Reshaping a minibinder against a PTS transporter EIIB subunit

The starting design is a 94-residue helical minibinder, and its target is the PTS transporter subunit EIIB from Enorma massiliensis. Every structure and binding effect here, however plausible, is computed rather than measured.

Target sequence: MASDYKAMATSIIQGLGGTGNLTNVTHCATRLRVVVKDPAKINQAAVKKVNGVLGLEVAGNQVQVIVGQVIEDLYLAVEKQVGSLAGKAGGEGSLTRQT

Starting design: QLHVSKKNFAKFRKIVKSNRDEIRKMWIAKYGDDSGFDIIYKRLMMIAEGNYSPDEALETYNDYKIMLKSGKLSEEEQRQAKFFIDFFEKYALN

The predicted pose of the binder on its target:
């Protein structure tokens, strides 16, 4: 698994339609949790091809990228690229709180 | 289908937060040294200290099962996934 989390974060974000398509980013213990503006811009195949991505679940505008134990390193890299969109880590990443 | 009661989740959280050394001993008894323990204990603590619902904790448990079946984990990562699964089953699902 590559340890270049900057490139991993960039590739995931581009697969989700770019930073302009993101409204919220959080994480749990194993997943990056993203809310997008326009789900039609999600390129699921591109996200699934990113090294370190173990799974992808999309429900409407809510996206969960399963990455396992690299989540904290990935989230730090995502946070640097998206700034104020980053939310609190852990239990506040519930999908029900992002409606 | 599996579920985690609020009572069992509260017990799980308390055990994780108060018993790091005992959990470390469980790891060592299973795997022979503490290599990799800090990583999995950090994951247990994220769930125990975070504002996780029981359903969100169950989601993480299910993700570890998916990770283990993926064929993509290193030996250390496999130990961590198995430990998390067994620990969660014992203290959160029991």
């Amino acid at each position: 698994m590559a340890s270049d989390y900057k490139a991993m974060a960039t590739s995931i974000i581009q697969g989700l339609g770019g930073t302009g398509n993101l409204t919220n980013v959080t994480h749990c213990a194993t997943r990056l949790r993203v809310v997008v503006k326009d789900p039609a811009k999600i390129n699921q195949a591109a996200v699934k091809k990113v090294n370190g991505v173990l799974g992808l679940e999309v429900a409407g505008n809510q996206v969960q990228v399963i990455v396992g134990q690299v989540i904290e390193d990935l989230y730090l890299a995502v946070e640097k690229q998206v700034g104020s969109l980053a939310g609190k880590a852990g239990g506040e990443g519930s999908l029900t709180r992002q409606t | 289908q599996l579920h985690v009661s609020k009572k069992n989740f509260a017990k799980f959280r308390k055990i994780v937060k108060s018993n790091r050394d005992e959990i470390r001993k469980m790891w060592i008894a299973k795997y022979g040294d503490d290599s990799g323990f800090d990583i999995i204990y950090k994951r247990l603590m994220m769930i125990a200290e975070g504002n996780y619902s029981p359903d969100e904790a169950l989601e993480t448990y299910n993700d570890y099962k998916i990770m283990l079946k993926s064929g993509k984990l290193s030996e250390e990562e496999q130990r961590q996934a198995k430990f998390f699964i067994d620990f969660f089953e014992k203290y959160a699902l029991n």

The binder meets the target mainly through its third and fourth helices. On helix 3, Lys42 and Arg43 pair with the target's Glu72. On helix 4, Glu59 and Asp63 face a basic patch formed by the target's Arg31 and Arg33. Binder residues Met46, Tyr52 and Tyr64 gather around the target loop from Cys28 to Thr30, while Met67 and Lys72 lean on the target's Leu54.

Each mutant is made from the best design so far and compared with it. Only improvements are carried forward.

Problem: Is I40Q+K42Y predicted to be affinity-enhancing, affinity-reducing or affinity-neutral?

Solution: Affinity-reducing. On helix 3, Ile40 only grazes the target's Gln69, but Lys42 forms a salt bridge with its Glu72. Tyrosine cannot supply that positive charge, a plausible cause of the loss. The mutant has no reliable modelled pose, however, and either replacement could contribute.

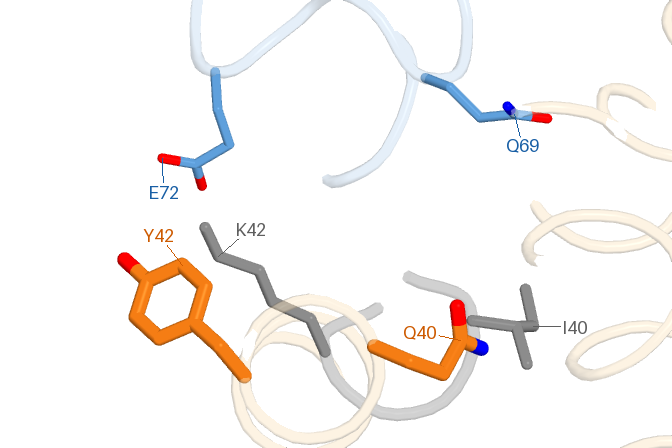
I40Q+K42Y near the target's Gln69 and Glu72, with old side chains in gray, new ones in orange and target residues in blue. Throughout, dashed lines are the polar contacts of just the one model drawn; the text counts only contacts that most of the models share.

Problem: Classify the computed effect of Y52L+E59A on affinity: enhancing, neutral or detrimental?

Solution: Strongly detrimental. The binder's loop residue Tyr52 rests on target Cys28 and hydrogen-bonds to the backbone of Ala29, while its Glu59 pairs with target Arg31 and Arg33. Neither new side chain can make such polar bonds, which may be why no convincing pose emerges.

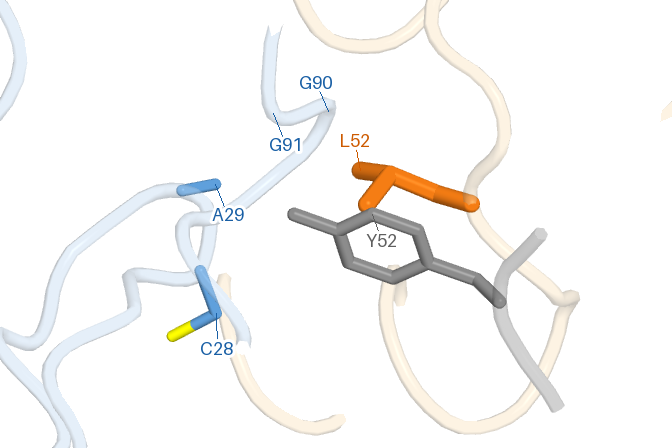
Y52L with the target's Cys28, Ala29, Gly90 and Gly91.

Problem: Does R43N+K72M reduce the binder's predicted affinity?

Solution: Yes, it reduces it. Arg43 reaches the target's Gln69 backbone and Glu72, and Lys72, in a binder loop, lies against target Leu54. Asparagine is much shorter than arginine, and both replacements remove a charge. With the mutant's placement uncertain, the contacts cannot tell us which change matters.

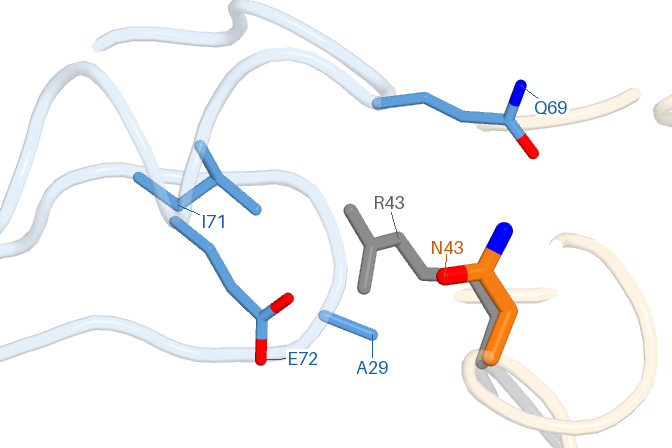
R43N laid onto the earlier design's pose, with the target's Ala29, Gln69, Ile71 and Glu72.

Problem: Does E59K+Y64L help or hurt modelled binding?

Solution: It hurts badly, leaving no dependable pose. On helix 4, lysine puts a positive charge where Glu59 faces the target's Arg31 and Arg33, so repulsion is likely. Leucine also removes the Tyr64 side chain, which covers target Thr30 and Gln69 and hydrogen-bonds to the latter.

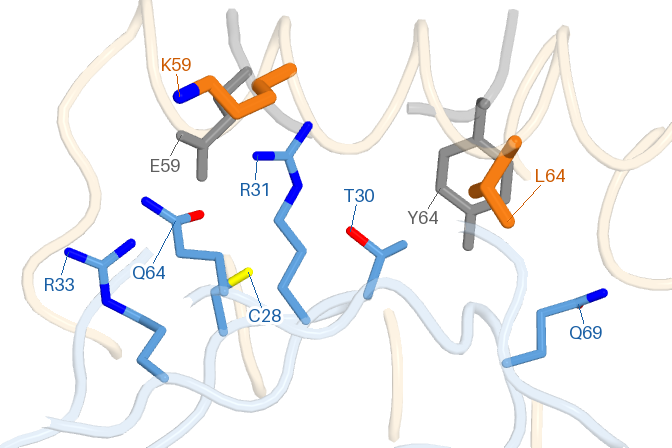
E59K+Y64L among target residues including Thr30, Arg31, Arg33 and Gln69.

Problem: What would you expect R43Q to do to binding strength, if anything?

Solution: It is predicted to strengthen it, so R43Q is kept. The binder gives up arginine's bonds to target Gln69 and Glu72, and Gln43 instead settles against target Ala29, hydrogen-bonding to its backbone. Binder residues Ile39 and Met46 gain contact with target Gln69 and Glu72 respectively, though Tyr64 loses its hydrogen bond. A neutral side chain that fits the target loop seems worth more here than a salt bridge.

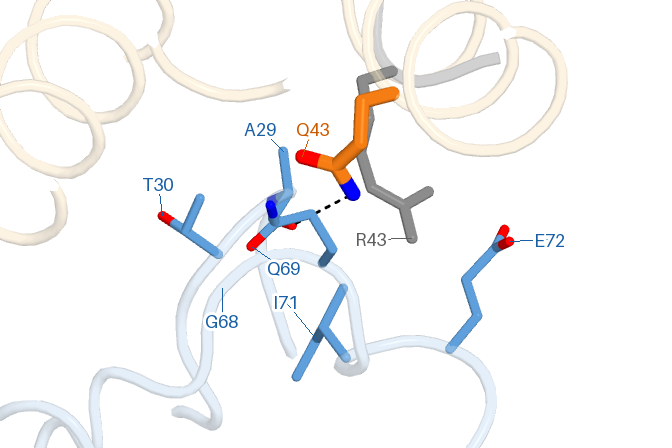
R43Q with target residues including Ala29, Gln69 and Glu72.

Problem: Label S18N as a gain, a loss or neutral for predicted binding.

Solution: Neutral. This position is on the binder's helix 1, where neither serine nor asparagine makes lasting contact with the target. Ser18 stays.

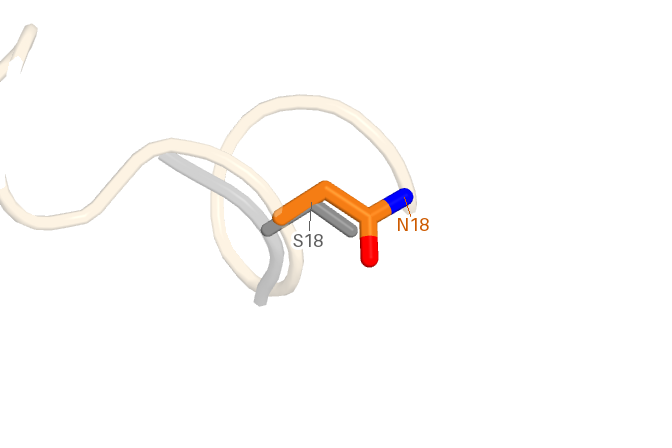
S18N, with no target residue close enough to draw.

Problem: Categorise the prediction for Y64F+E77R: affinity-enhancing, affinity-reducing or affinity-neutral?

Solution: Affinity-neutral, so neither is kept. Phe64 covers the target's Thr30 and Gln69 just as tyrosine does, suggesting that the hydroxyl is now dispensable. On helix 5, both Glu77 and Arg77 touch target Gln69 and hydrogen-bond to it through the backbone, which may explain why reversing the charge is tolerated.

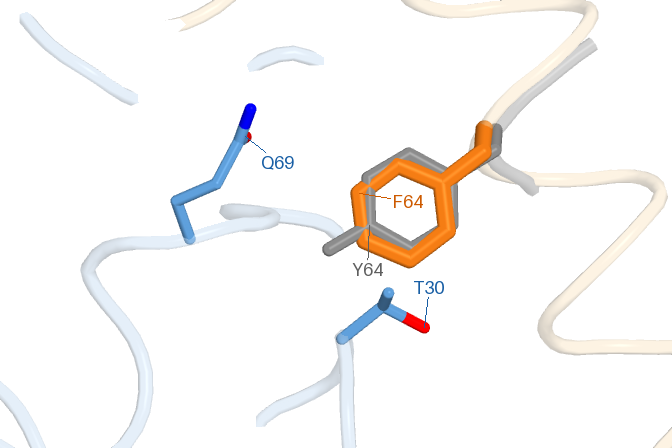
Y64F beside the target's Thr30 and Gln69.

Problem: Is the computed effect of E75K on affinity enhancing, neutral or detrimental?

Solution: Neutral. This is another charge reversal on helix 5, but neither side chain engages the target consistently. Glu75 stays.

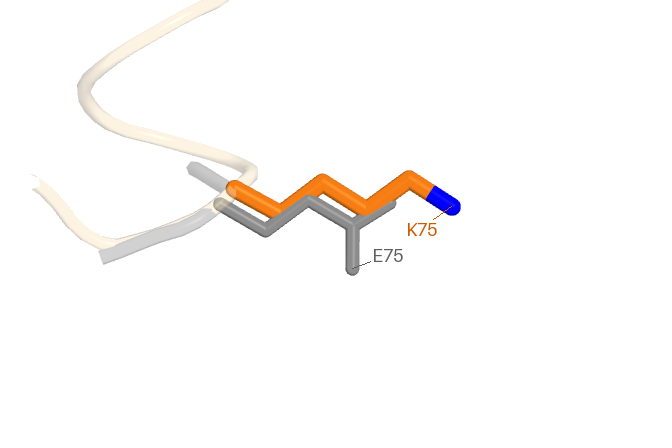
E75K, with no target residue near enough to show.

Problem: Does E59Q+E77F reduce predicted affinity?

Solution: No, it raises it, and both replacements are carried forward. Gln59 loses the salt bridges but still lies along the target's Arg31 and hydrogen-bonds to Arg33, so a negative charge is apparently not essential here. Phe77 keeps the contacts with target Gln69 and also reaches Val70. That added hydrophobic contact is an appealing explanation, although neither replacement is tested alone.

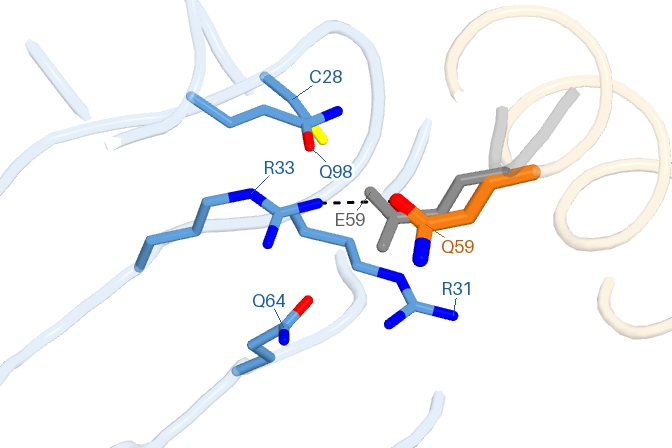
E59Q with target residues including Arg31 and Arg33.

Problem: Does K42N+N51Y help or hurt predicted binding?

Solution: It hurts a great deal. The short, neutral Asn42 lets go of the target's Glu72, while binder loop position 51 merely trades a glancing touch on target Thr96 for one on Gln98. The binder shifts, and despite some new contacts elsewhere, its Gln43 and Met46 no longer sit snugly on target Ala29. Lys42 may therefore help hold helix 3 in place.

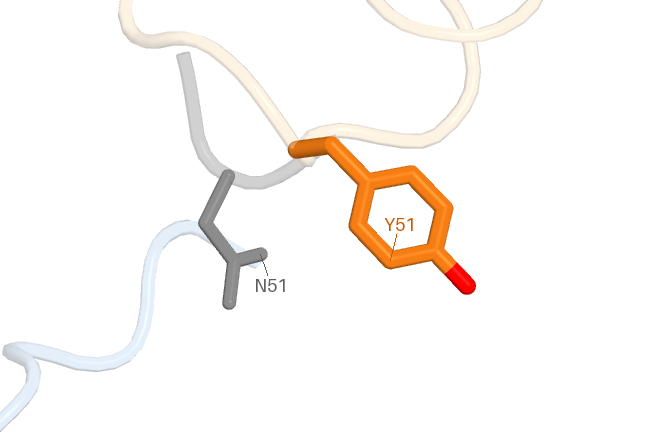
N51Y with the old binder laid onto the new pose and no target residue close enough to draw.

Problem: What would you expect Y64E+F77I to do to binding strength?

Solution: It is predicted to weaken it sharply, with no trustworthy pose. The binder's Tyr64 and Phe77 both press on target Gln69, and reach Thr30 and Val70 respectively. A charged glutamate and a branched isoleucine are probably poor substitutes for those broad rings, though the blame cannot be divided.

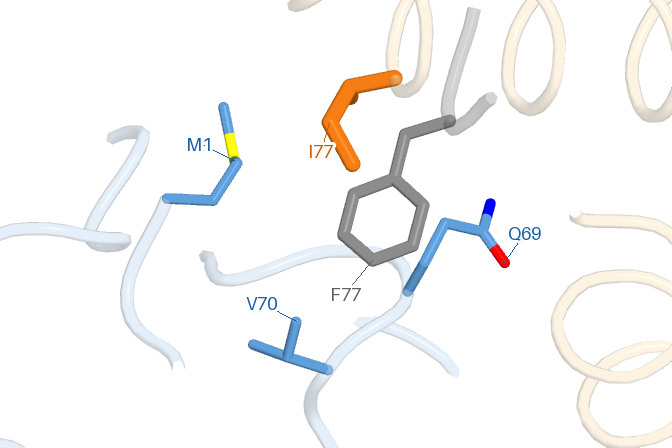
F77I with the target's Met1, Gln69 and Val70.

Problem: Is I39G+G50A a gain, a loss or neutral for modelled binding?

Solution: A gain, and both are kept. Glycine removes the contact between helix 3's Ile39 and target Gln69, and loop position 50 has no stable target contact before or after. The new interactions appear elsewhere: binder Ile47 meets target Ala29, Tyr52 meets Cys28, and Glu56 forms a salt bridge with Arg33. The benefit looks indirect, perhaps a small change in how the helix and loop settle.

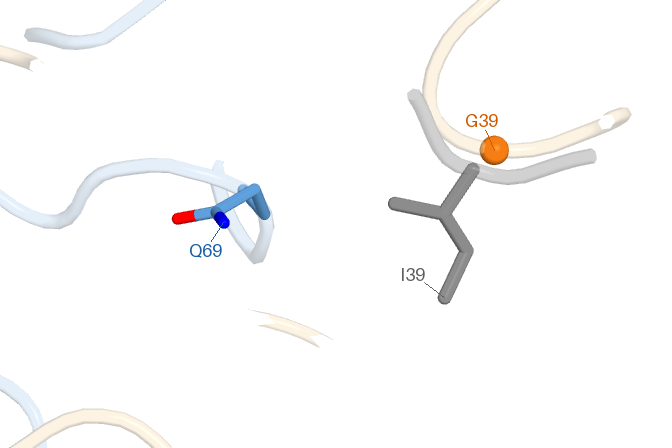
I39G beside the target's Gln69.

Problem: Is K72R+A81S expected to be affinity-enhancing, affinity-reducing or affinity-neutral?

Solution: Affinity-reducing. Arg72 keeps lysine's contact with target Leu54 and adds a hydrogen bond to the Val53 backbone. On helix 5, Ser81 hydrogen-bonds to target Gln69, which alanine only brushes. Meanwhile, binder Met46 loses touch with target His27. These contacts do not clearly explain the result, though new hydrogen bonds need not repay the cost of stripping water from polar groups.

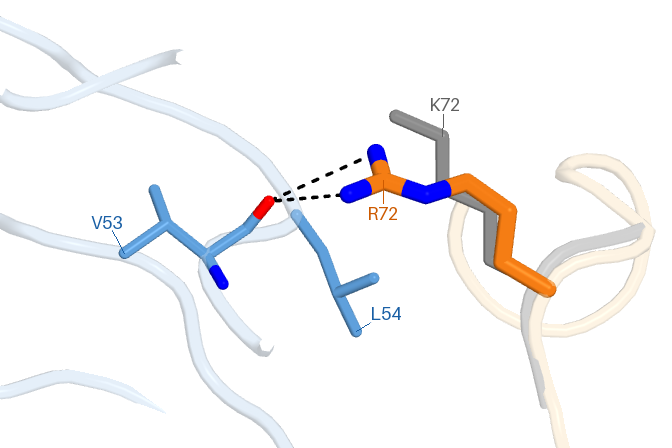
K72R with the target's Val53 and Leu54.

Problem: Classify the predicted effect of E56Y+A81L on affinity: enhancing, neutral or detrimental?

Solution: Severely detrimental. Tyrosine cannot reproduce the salt bridge from helix 4's Glu56 to target Arg33, and leucine adds bulk where Ala81 skims target Gln69. Lost charge pairing and crowding are both plausible, but the mutant cannot be placed well enough to check.

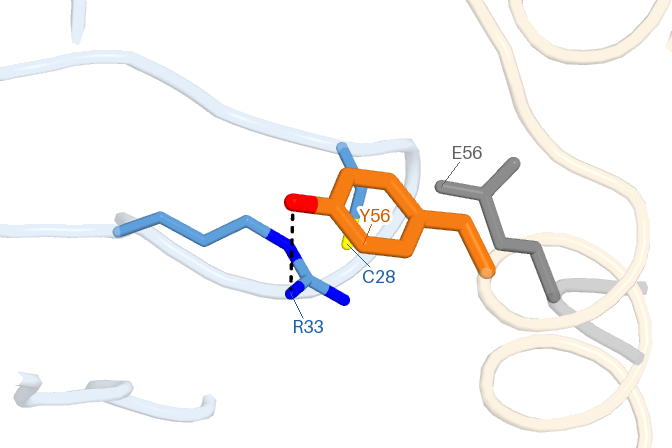
E56Y near the target's Cys28 and Arg33.

Problem: Does E56D reduce computed affinity?

Solution: No, it leaves it about as it is. Aspartate is one carbon shorter but still pairs with the target's Arg33, suggesting that charge matters more than exact reach. Glu56 stays.

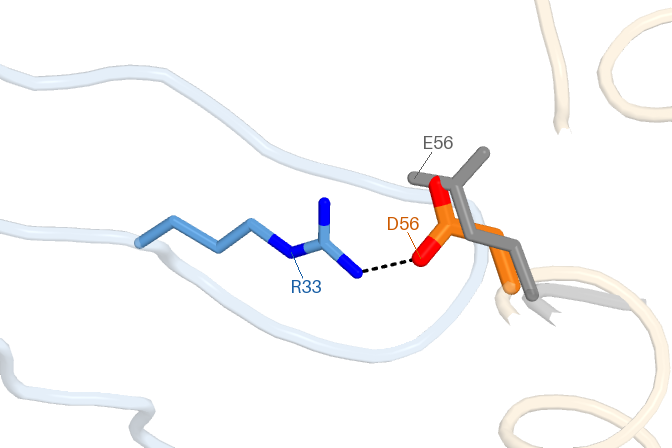
E56D beside the target's Arg33.

Problem: Does K42R+Y52F help or hurt predicted binding?

Solution: It hurts. Arg42 preserves the salt bridge to target Glu72, and Phe52 lies against target Cys28 and Ala29, but the hydrogen bond to the Ala29 backbone is gone. The missing tyrosine hydroxyl is the likelier cause, although arginine cannot be cleared.

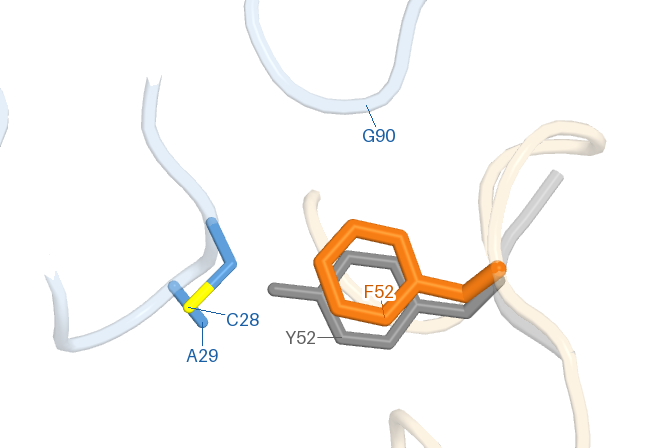
Y52F with the old binder laid onto the new pose, near the target's Cys28, Ala29 and Gly90.

The best design overall carries I39G+R43Q+G50A+E59Q+E77F. It has a confidently modelled interface and is predicted to bind far better than the start.

Final design: QLHVSKKNFAKFRKIVKSNRDEIRKMWIAKYGDDSGFDGIYKQLMMIAEANYSPDEALQTYNDYKIMLKSGKLSEEFQRQAKFFIDFFEKYALN

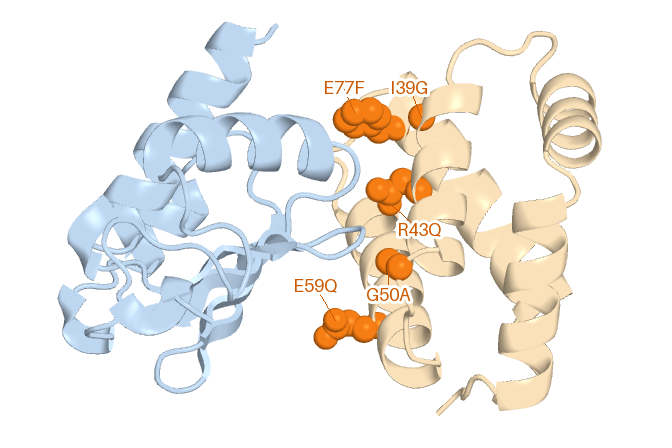
The final complex, with the target in pale blue, the binder in pale orange and side chains that differ from the start as orange spheres.

What does this target want? The predictions favor a binder that wraps its Cys28 to Thr30 loop. The binder's Gln43 and Tyr52 offer hydrogen bonds to the loop's backbone, Met46 and Ile47 supply hydrophobic cover, and Asp63 bonds to target Thr30 while pairing with Arg31. Around that center, they favor lysine at binder position 42 for target Glu72, and an acid at 56 for target Arg33, with a neutral glutamine sufficient at 59. Aromatic rings at binder positions 64 and 77 suit the surface around target Gln69, while the long side chains of Met67 and Lys72 cover target Leu54.

The warnings come from paired replacements, so they are less certain. The predictions argue against removing the charges at binder positions 42 and 56, the hydroxyl at 52 or the rings at 64 and 77, and against placing a positive charge at 59 or enlarging Ala81.